Interviewer: The target is a thioredoxin family protein from Desulfobulbales.

Target sequence: MVSIQIAAPPGSLCKQTEQCIAQLIEDQGLDCSVELVHDFDTIIELGVYAIPGLLIDGTLKSVGRVPEIHELIDWLGLGQAP

Starting minibinder sequence: SELEKIYKIMLSYFMRGEYEKVARELEKIGRNMESNGYSEELIAEFLIKIAQRILKEAEAARAANQ

Designer: All structures and binding changes discussed here are computed predictions, not experimental observations.

Interviewer: What does F46D do in the binder's third helix?

Designer: The starting design has no reliable placement on the target, so F46 has no contacts to describe. The predicted effect is negative. The variant cannot be placed either, which leaves the cost of trading a ring for a charge unexplained.

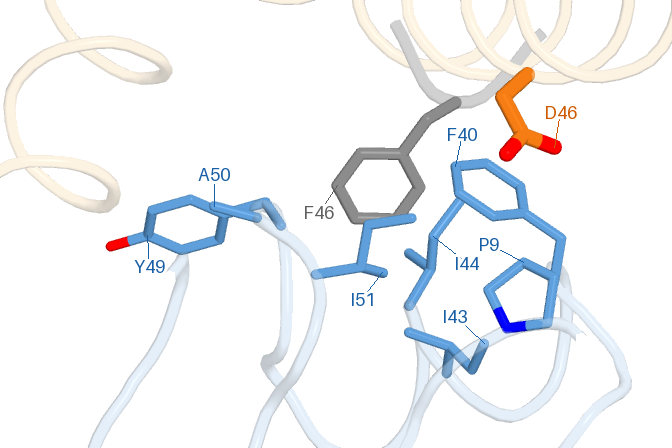
Binder change F46D, with the old side chain gray, the new one orange and target residues blue, including F40, I44 and Y49. These views use one predicted model apiece and draw its polar contacts as dashes; only those that persist from model to model count as bonds in the text.

Interviewer: And K49I, in the same helix?

Designer: The partners of K49 are equally uncertain. Predicted binding is essentially unchanged, and the binder still has no settled position, so the starting design stays.

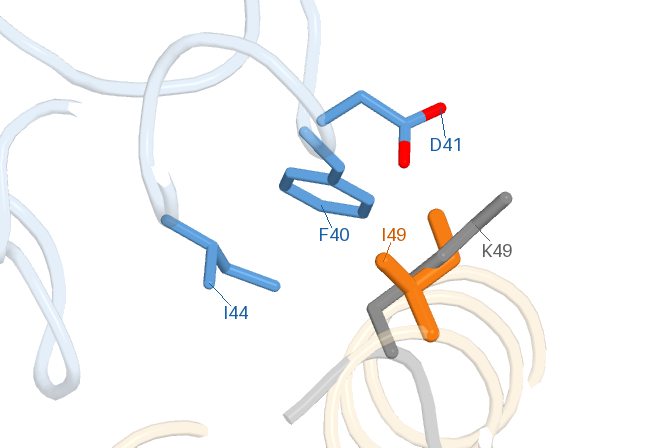
Binder change K49I with target F40, D41 and I44.

Interviewer: What about N36L, in the second helix?

Designer: N36 has no dependable contacts either. This change is expected to help greatly, and the variant becomes the current lead. The binder now takes a defined position, with L36 against target L13. Replacing a polar amide with leucine probably gives that hydrophobic target residue a compatible partner.

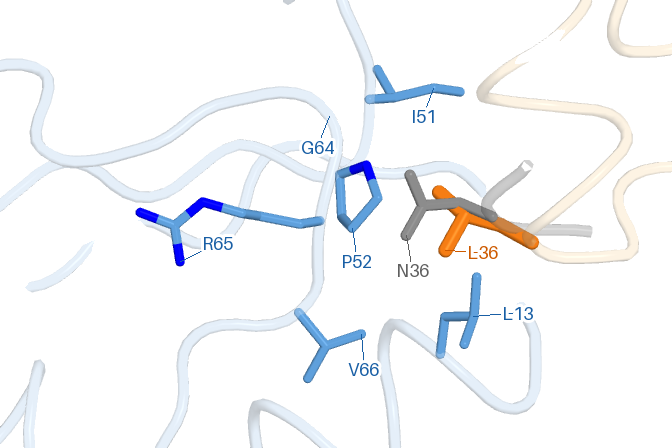
Binder change N36L with target L13, I51 and P52.

Interviewer: How does L36Y+Y38F+R53Q compare with that?

Designer: In the current lead, L36 meets target L13, and the binder's loop residue Y38 rests on target P9, L13, I51 and P52. R53, in the third helix, touches target I44 and forms a salt bridge with target E45. The predicted effect is strongly negative. Y36 reaches target L13, P52, R65 and V66, but F38 loses target P52, Q53 only grazes target Y49, and binder I50 leaves target I44. The losses may outweigh the gains, though no single change can be blamed.

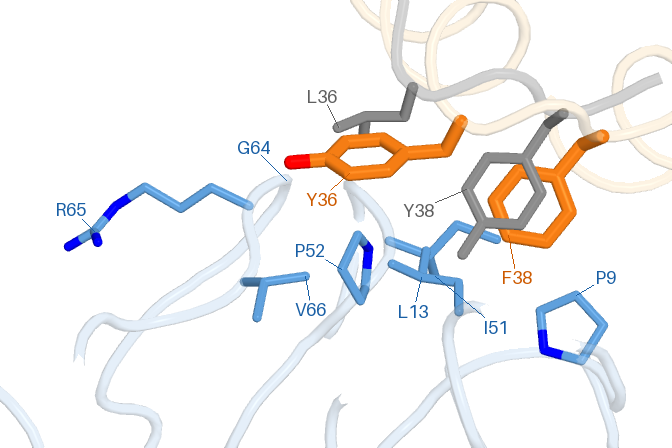
Binder changes L36Y+Y38F with target P9, L13, I51, P52 and R65.

Interviewer: What happens with M33V?

Designer: M33 extends from the second helix onto target I51. Valine is expected to hurt badly, and the binder loses its defined placement. A short, branched side chain probably cannot reach as far as methionine, and it also suits a helix less well.

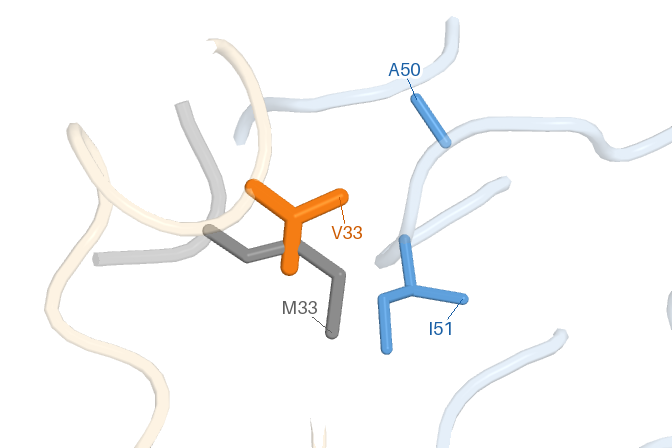
Binder change M33V with target A50 and I51.

Interviewer: And Y7N+Y38T?

Designer: Y7, in the first helix, lies against target Y49, while Y38 covers target P9, L13, I51 and P52. Together the changes have a large negative predicted effect. N7 still meets target Y49 and binder F46 gains target I43, but T38 has no lasting contact. Uncovering that hydrophobic patch is a plausible cause, although the pair does not isolate it.

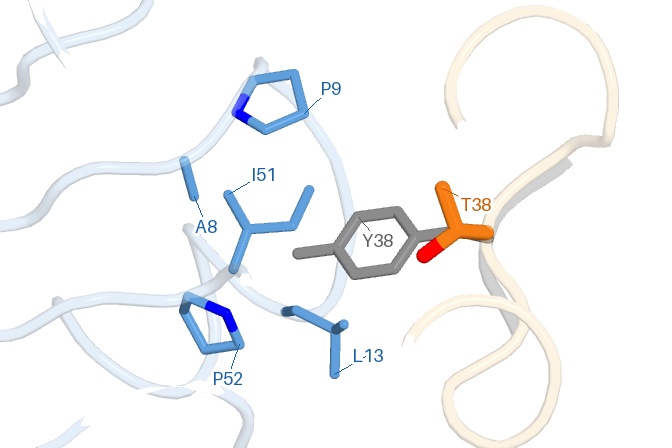
Binder change Y38T with target P9, L13, I51 and P52.

Interviewer: What is predicted for N32D+F46L?

Designer: N32, in the second helix, hydrogen bonds to the backbone of target G64, and F46 sits among target F40, I44, Y49, A50 and I51. The pair is expected to hurt severely, with no reliable complex remaining. Aspartate lacks the amide's hydrogen bond donor, and leucine fills less space than phenylalanine. Either could be responsible.

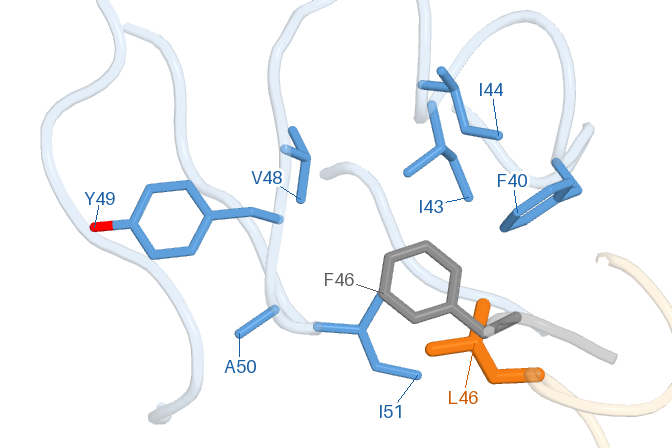
Binder change F46L with target F40, I44, Y49, A50 and I51.

Interviewer: How about Y7R+N32Y+R53G?

Designer: Y7 touches target Y49, N32 bonds to target G64, and R53 engages target I44 and E45. The predicted effect is sharply negative, and the binder can no longer be placed with confidence. Contacts on all three helices are altered at once, and glycine may loosen the third, so the causes cannot be separated.

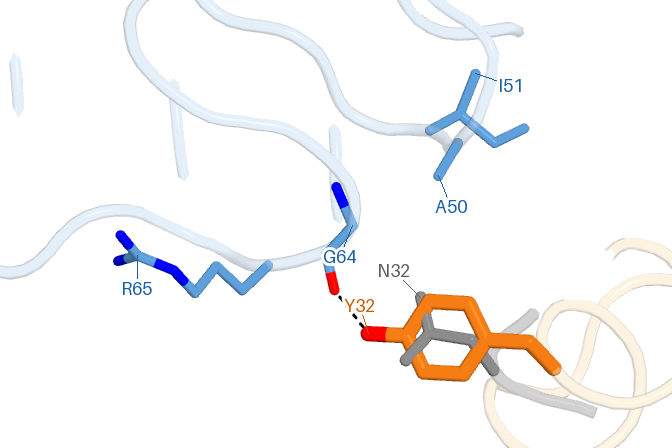
Binder change N32Y with target A50, I51, G64 and R65.

Interviewer: What does E4Q do?

Designer: E4, early in the first helix, has no persistent target contact. Glutamine is expected to help, so it joins L36 in the current lead. Q4 has no persistent contact here either, and binder L3 leaves target V63. Removing a negative charge may suit this acidic target, but the contacts do not explain the gain.

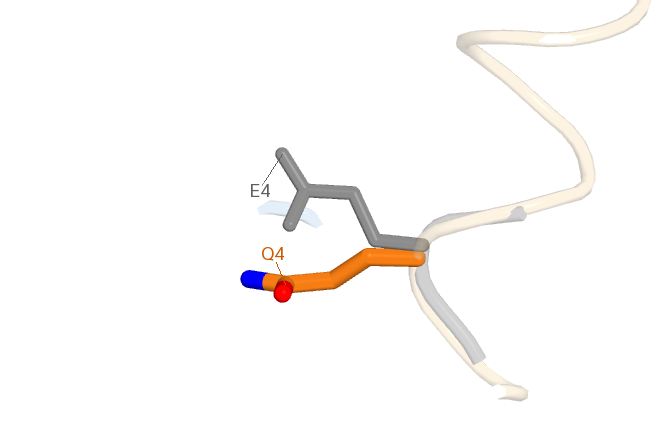
Binder change E4Q, with no target residue near enough to draw.

Interviewer: And I50L+E57D, both in the third helix?

Designer: I50 lies against target I44 and Y49, while E57 has no regular partner on the target. The predicted effect is neutral, and the current lead stays. L50 keeps the same partners, as seems reasonable for a similar hydrophobic residue. Binder L3 and I6 gain contacts with target Y49, and binder I29 with target A50, without a net benefit.

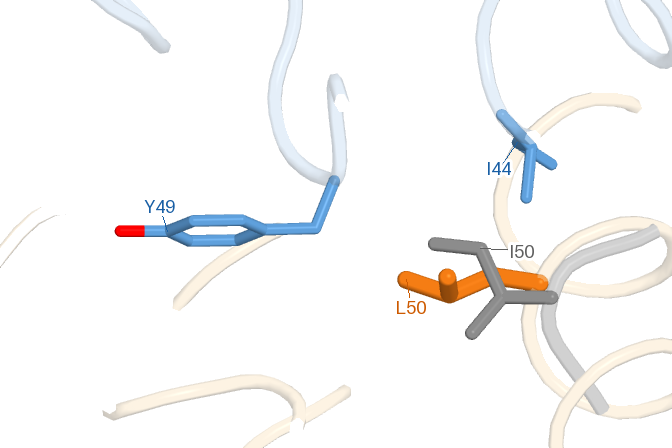
Binder change I50L with target I44 and Y49.

Interviewer: What comes of Y38R+K49W+I50A?

Designer: Y38 covers the patch around target L13, K49 makes a salt bridge with target D41, and I50 contacts target I44 and Y49. This combination is expected to hurt a great deal. No dependable placement survives. It puts a charge by a hydrophobic patch, removes an ion pair and shrinks a packing residue, any of which might contribute.

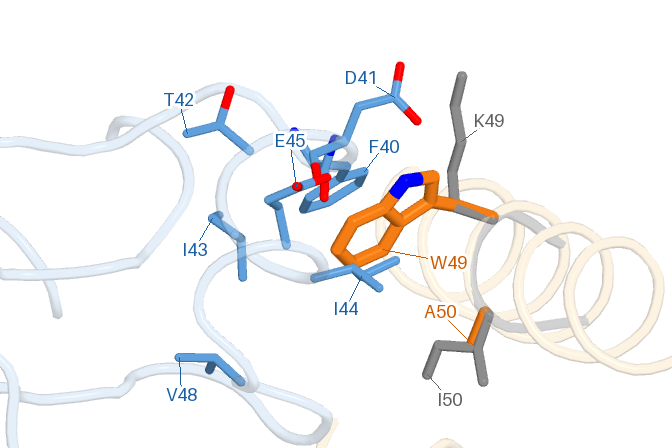
Binder changes K49W+I50A, laid onto the earlier design's pose, with target F40, D41, I44 and E45.

Interviewer: What about E57D alone?

Designer: E57 makes no stable contact with the target. The predicted effect is negative. D57 makes none either, and binder L3 regains target V63, so the contacts offer no clear reason. Aspartate's weaker preference for helices is one possibility.

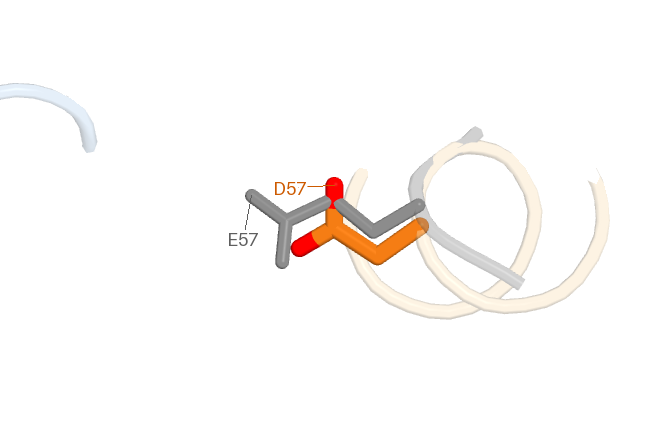
Binder change E57D, with no target residue close enough to show.

Interviewer: How does M10A+L42Q+I50L fare?

Designer: M10, in the first helix, has no lasting target contact. In the third, L42 rests on target P9 and F40, and I50 on target I44 and Y49. The predicted effect is positive, and all three changes enter the current lead. A10 stays out of contact, Q42 only brushes the leucine's former partners, and L50 keeps target I44 and Y49. Binder Q4 now meets target Y49, while binder L3 moves from target L60, K61 and S62 to G64. The first helix may be settling differently, but no one change earns the credit.

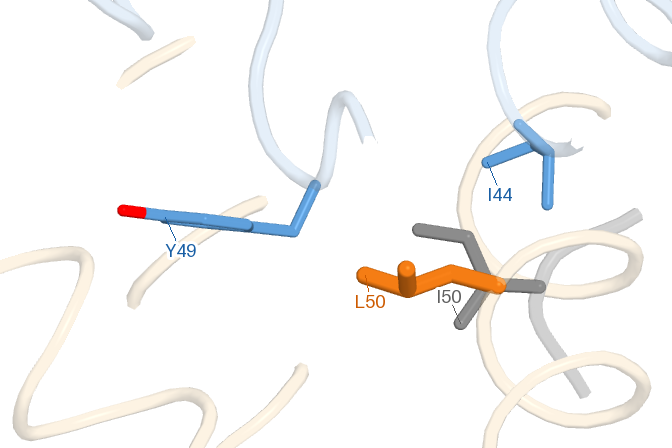
Binder change I50L beside target I44 and Y49.

Interviewer: And Y38Q?

Designer: Y38 still spans target P9, L13, I51 and P52. Glutamine is expected to hurt. It only skims target P9 and L13, which suggests that a flexible polar side chain cannot replace a broad ring on this nonpolar surface.

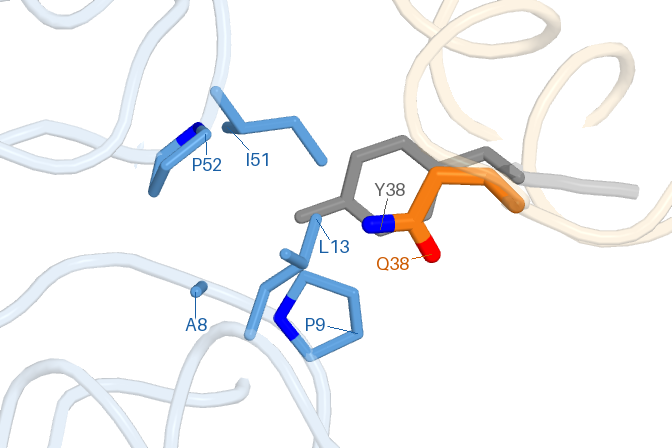
Binder change Y38Q with target P9, L13, I51 and P52.

Interviewer: What does Y7V+E57D give?

Designer: Y7 leans on target Y49, and E57 remains without a steady partner. The pair is expected to help, and both changes pass into the current lead. V7 keeps target Y49, D57 stays out of contact, binder R53 gains a hydrogen bond to target Y49, and binder L3 leaves target G64. Since E57D alone is unfavorable in an earlier lead, valine may be the useful part, but it is not tested separately.

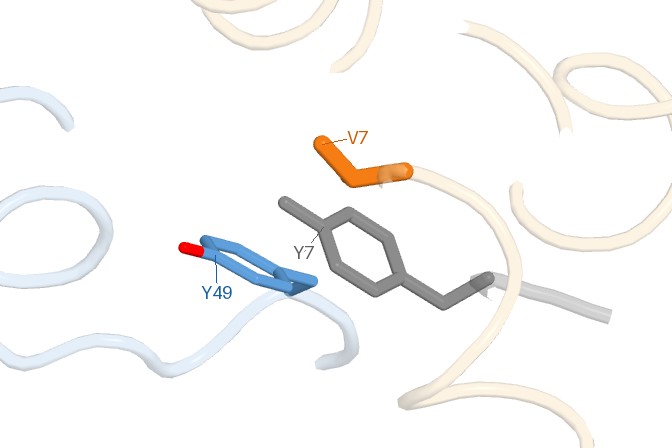
Binder change Y7V with target Y49.

Interviewer: What about V7Y+R53K?

Designer: V7 touches target Y49. R53 lies along target I44 and hydrogen bonds both to its backbone and to target Y49. Predicted binding hardly moves, so the current lead is kept. Y7 meets target Y49, and K53 keeps its packing on target I44 without either hydrogen bond. Neither valine nor those bonds appear essential, unless the two changes offset each other.

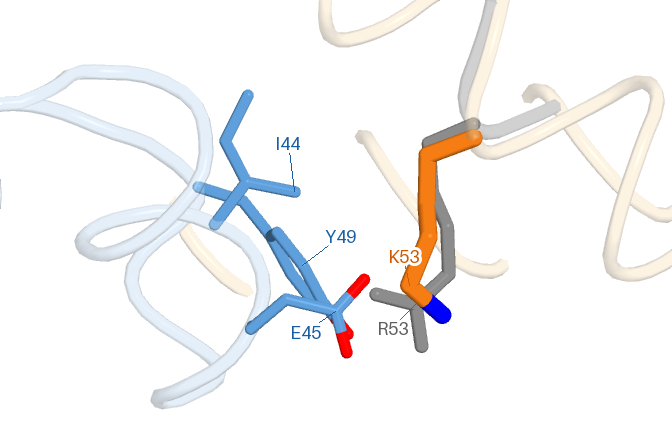
Binder change R53K with target I44, E45 and Y49.

Interviewer: And I29R?

Designer: I29, in the second helix, makes only glancing contact with target Y49. The predicted effect is negative and large, with no trustworthy placement left. So light a contact hardly explains this. Arginine may bring a bulky charge into hydrophobic packing, either within the binder or at the interface.

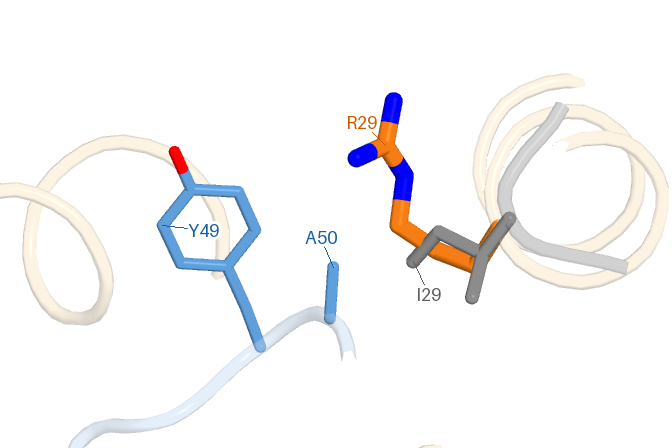
Binder change I29R with target Y49 and A50.

Interviewer: Which design comes out best overall?

Designer: The one carrying E4Q+Y7V+M10A+N36L+L42Q+I50L+E57D. It is predicted to bind far better than the start, with a confidently modelled interface.

Its sequence is: SELQKIVKIALSYFMRGEYEKVARELEKIGRNMESLGYSEEQIAEFLIKLAQRILKDAEAARAANQ

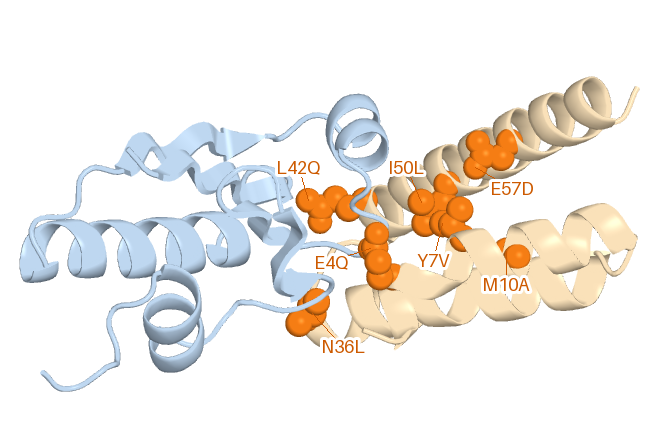
The whole final complex, with the target pale blue, the binder pale orange and side chains that differ from the start as orange spheres.

Interviewer: What does this target want from a binder?

Designer: The predictions favor hydrophobic cover over two adjoining areas. Around target P9, L13, I51 and P52, they favor tyrosine at binder position 38, methionine's reach at 33 and leucine at 36. That leucine gives the largest predicted gain, although its contact with target L13 is not a steady feature of the final complex. Across target F40, I44 and Y49, they favor an aromatic ring at binder position 46, leucine or isoleucine at 50, and valine or tyrosine at 7.

Polar contacts border these areas. Binder Q4 bonds to the backbone of target G47 and Y49, N32 bonds to the backbone of target G64, K49 pairs with target D41, and a long basic side chain at binder position 53 lies along target I44. Their individual worth is less certain, because most are altered only in combinations once the binder has a defined position.

The predictions argue against a charge at binder position 29 or 46, a polar non-aromatic residue at 38 and a short branched one at 33. They also do not reward extra contacts as such, particularly when existing packing is given up in exchange.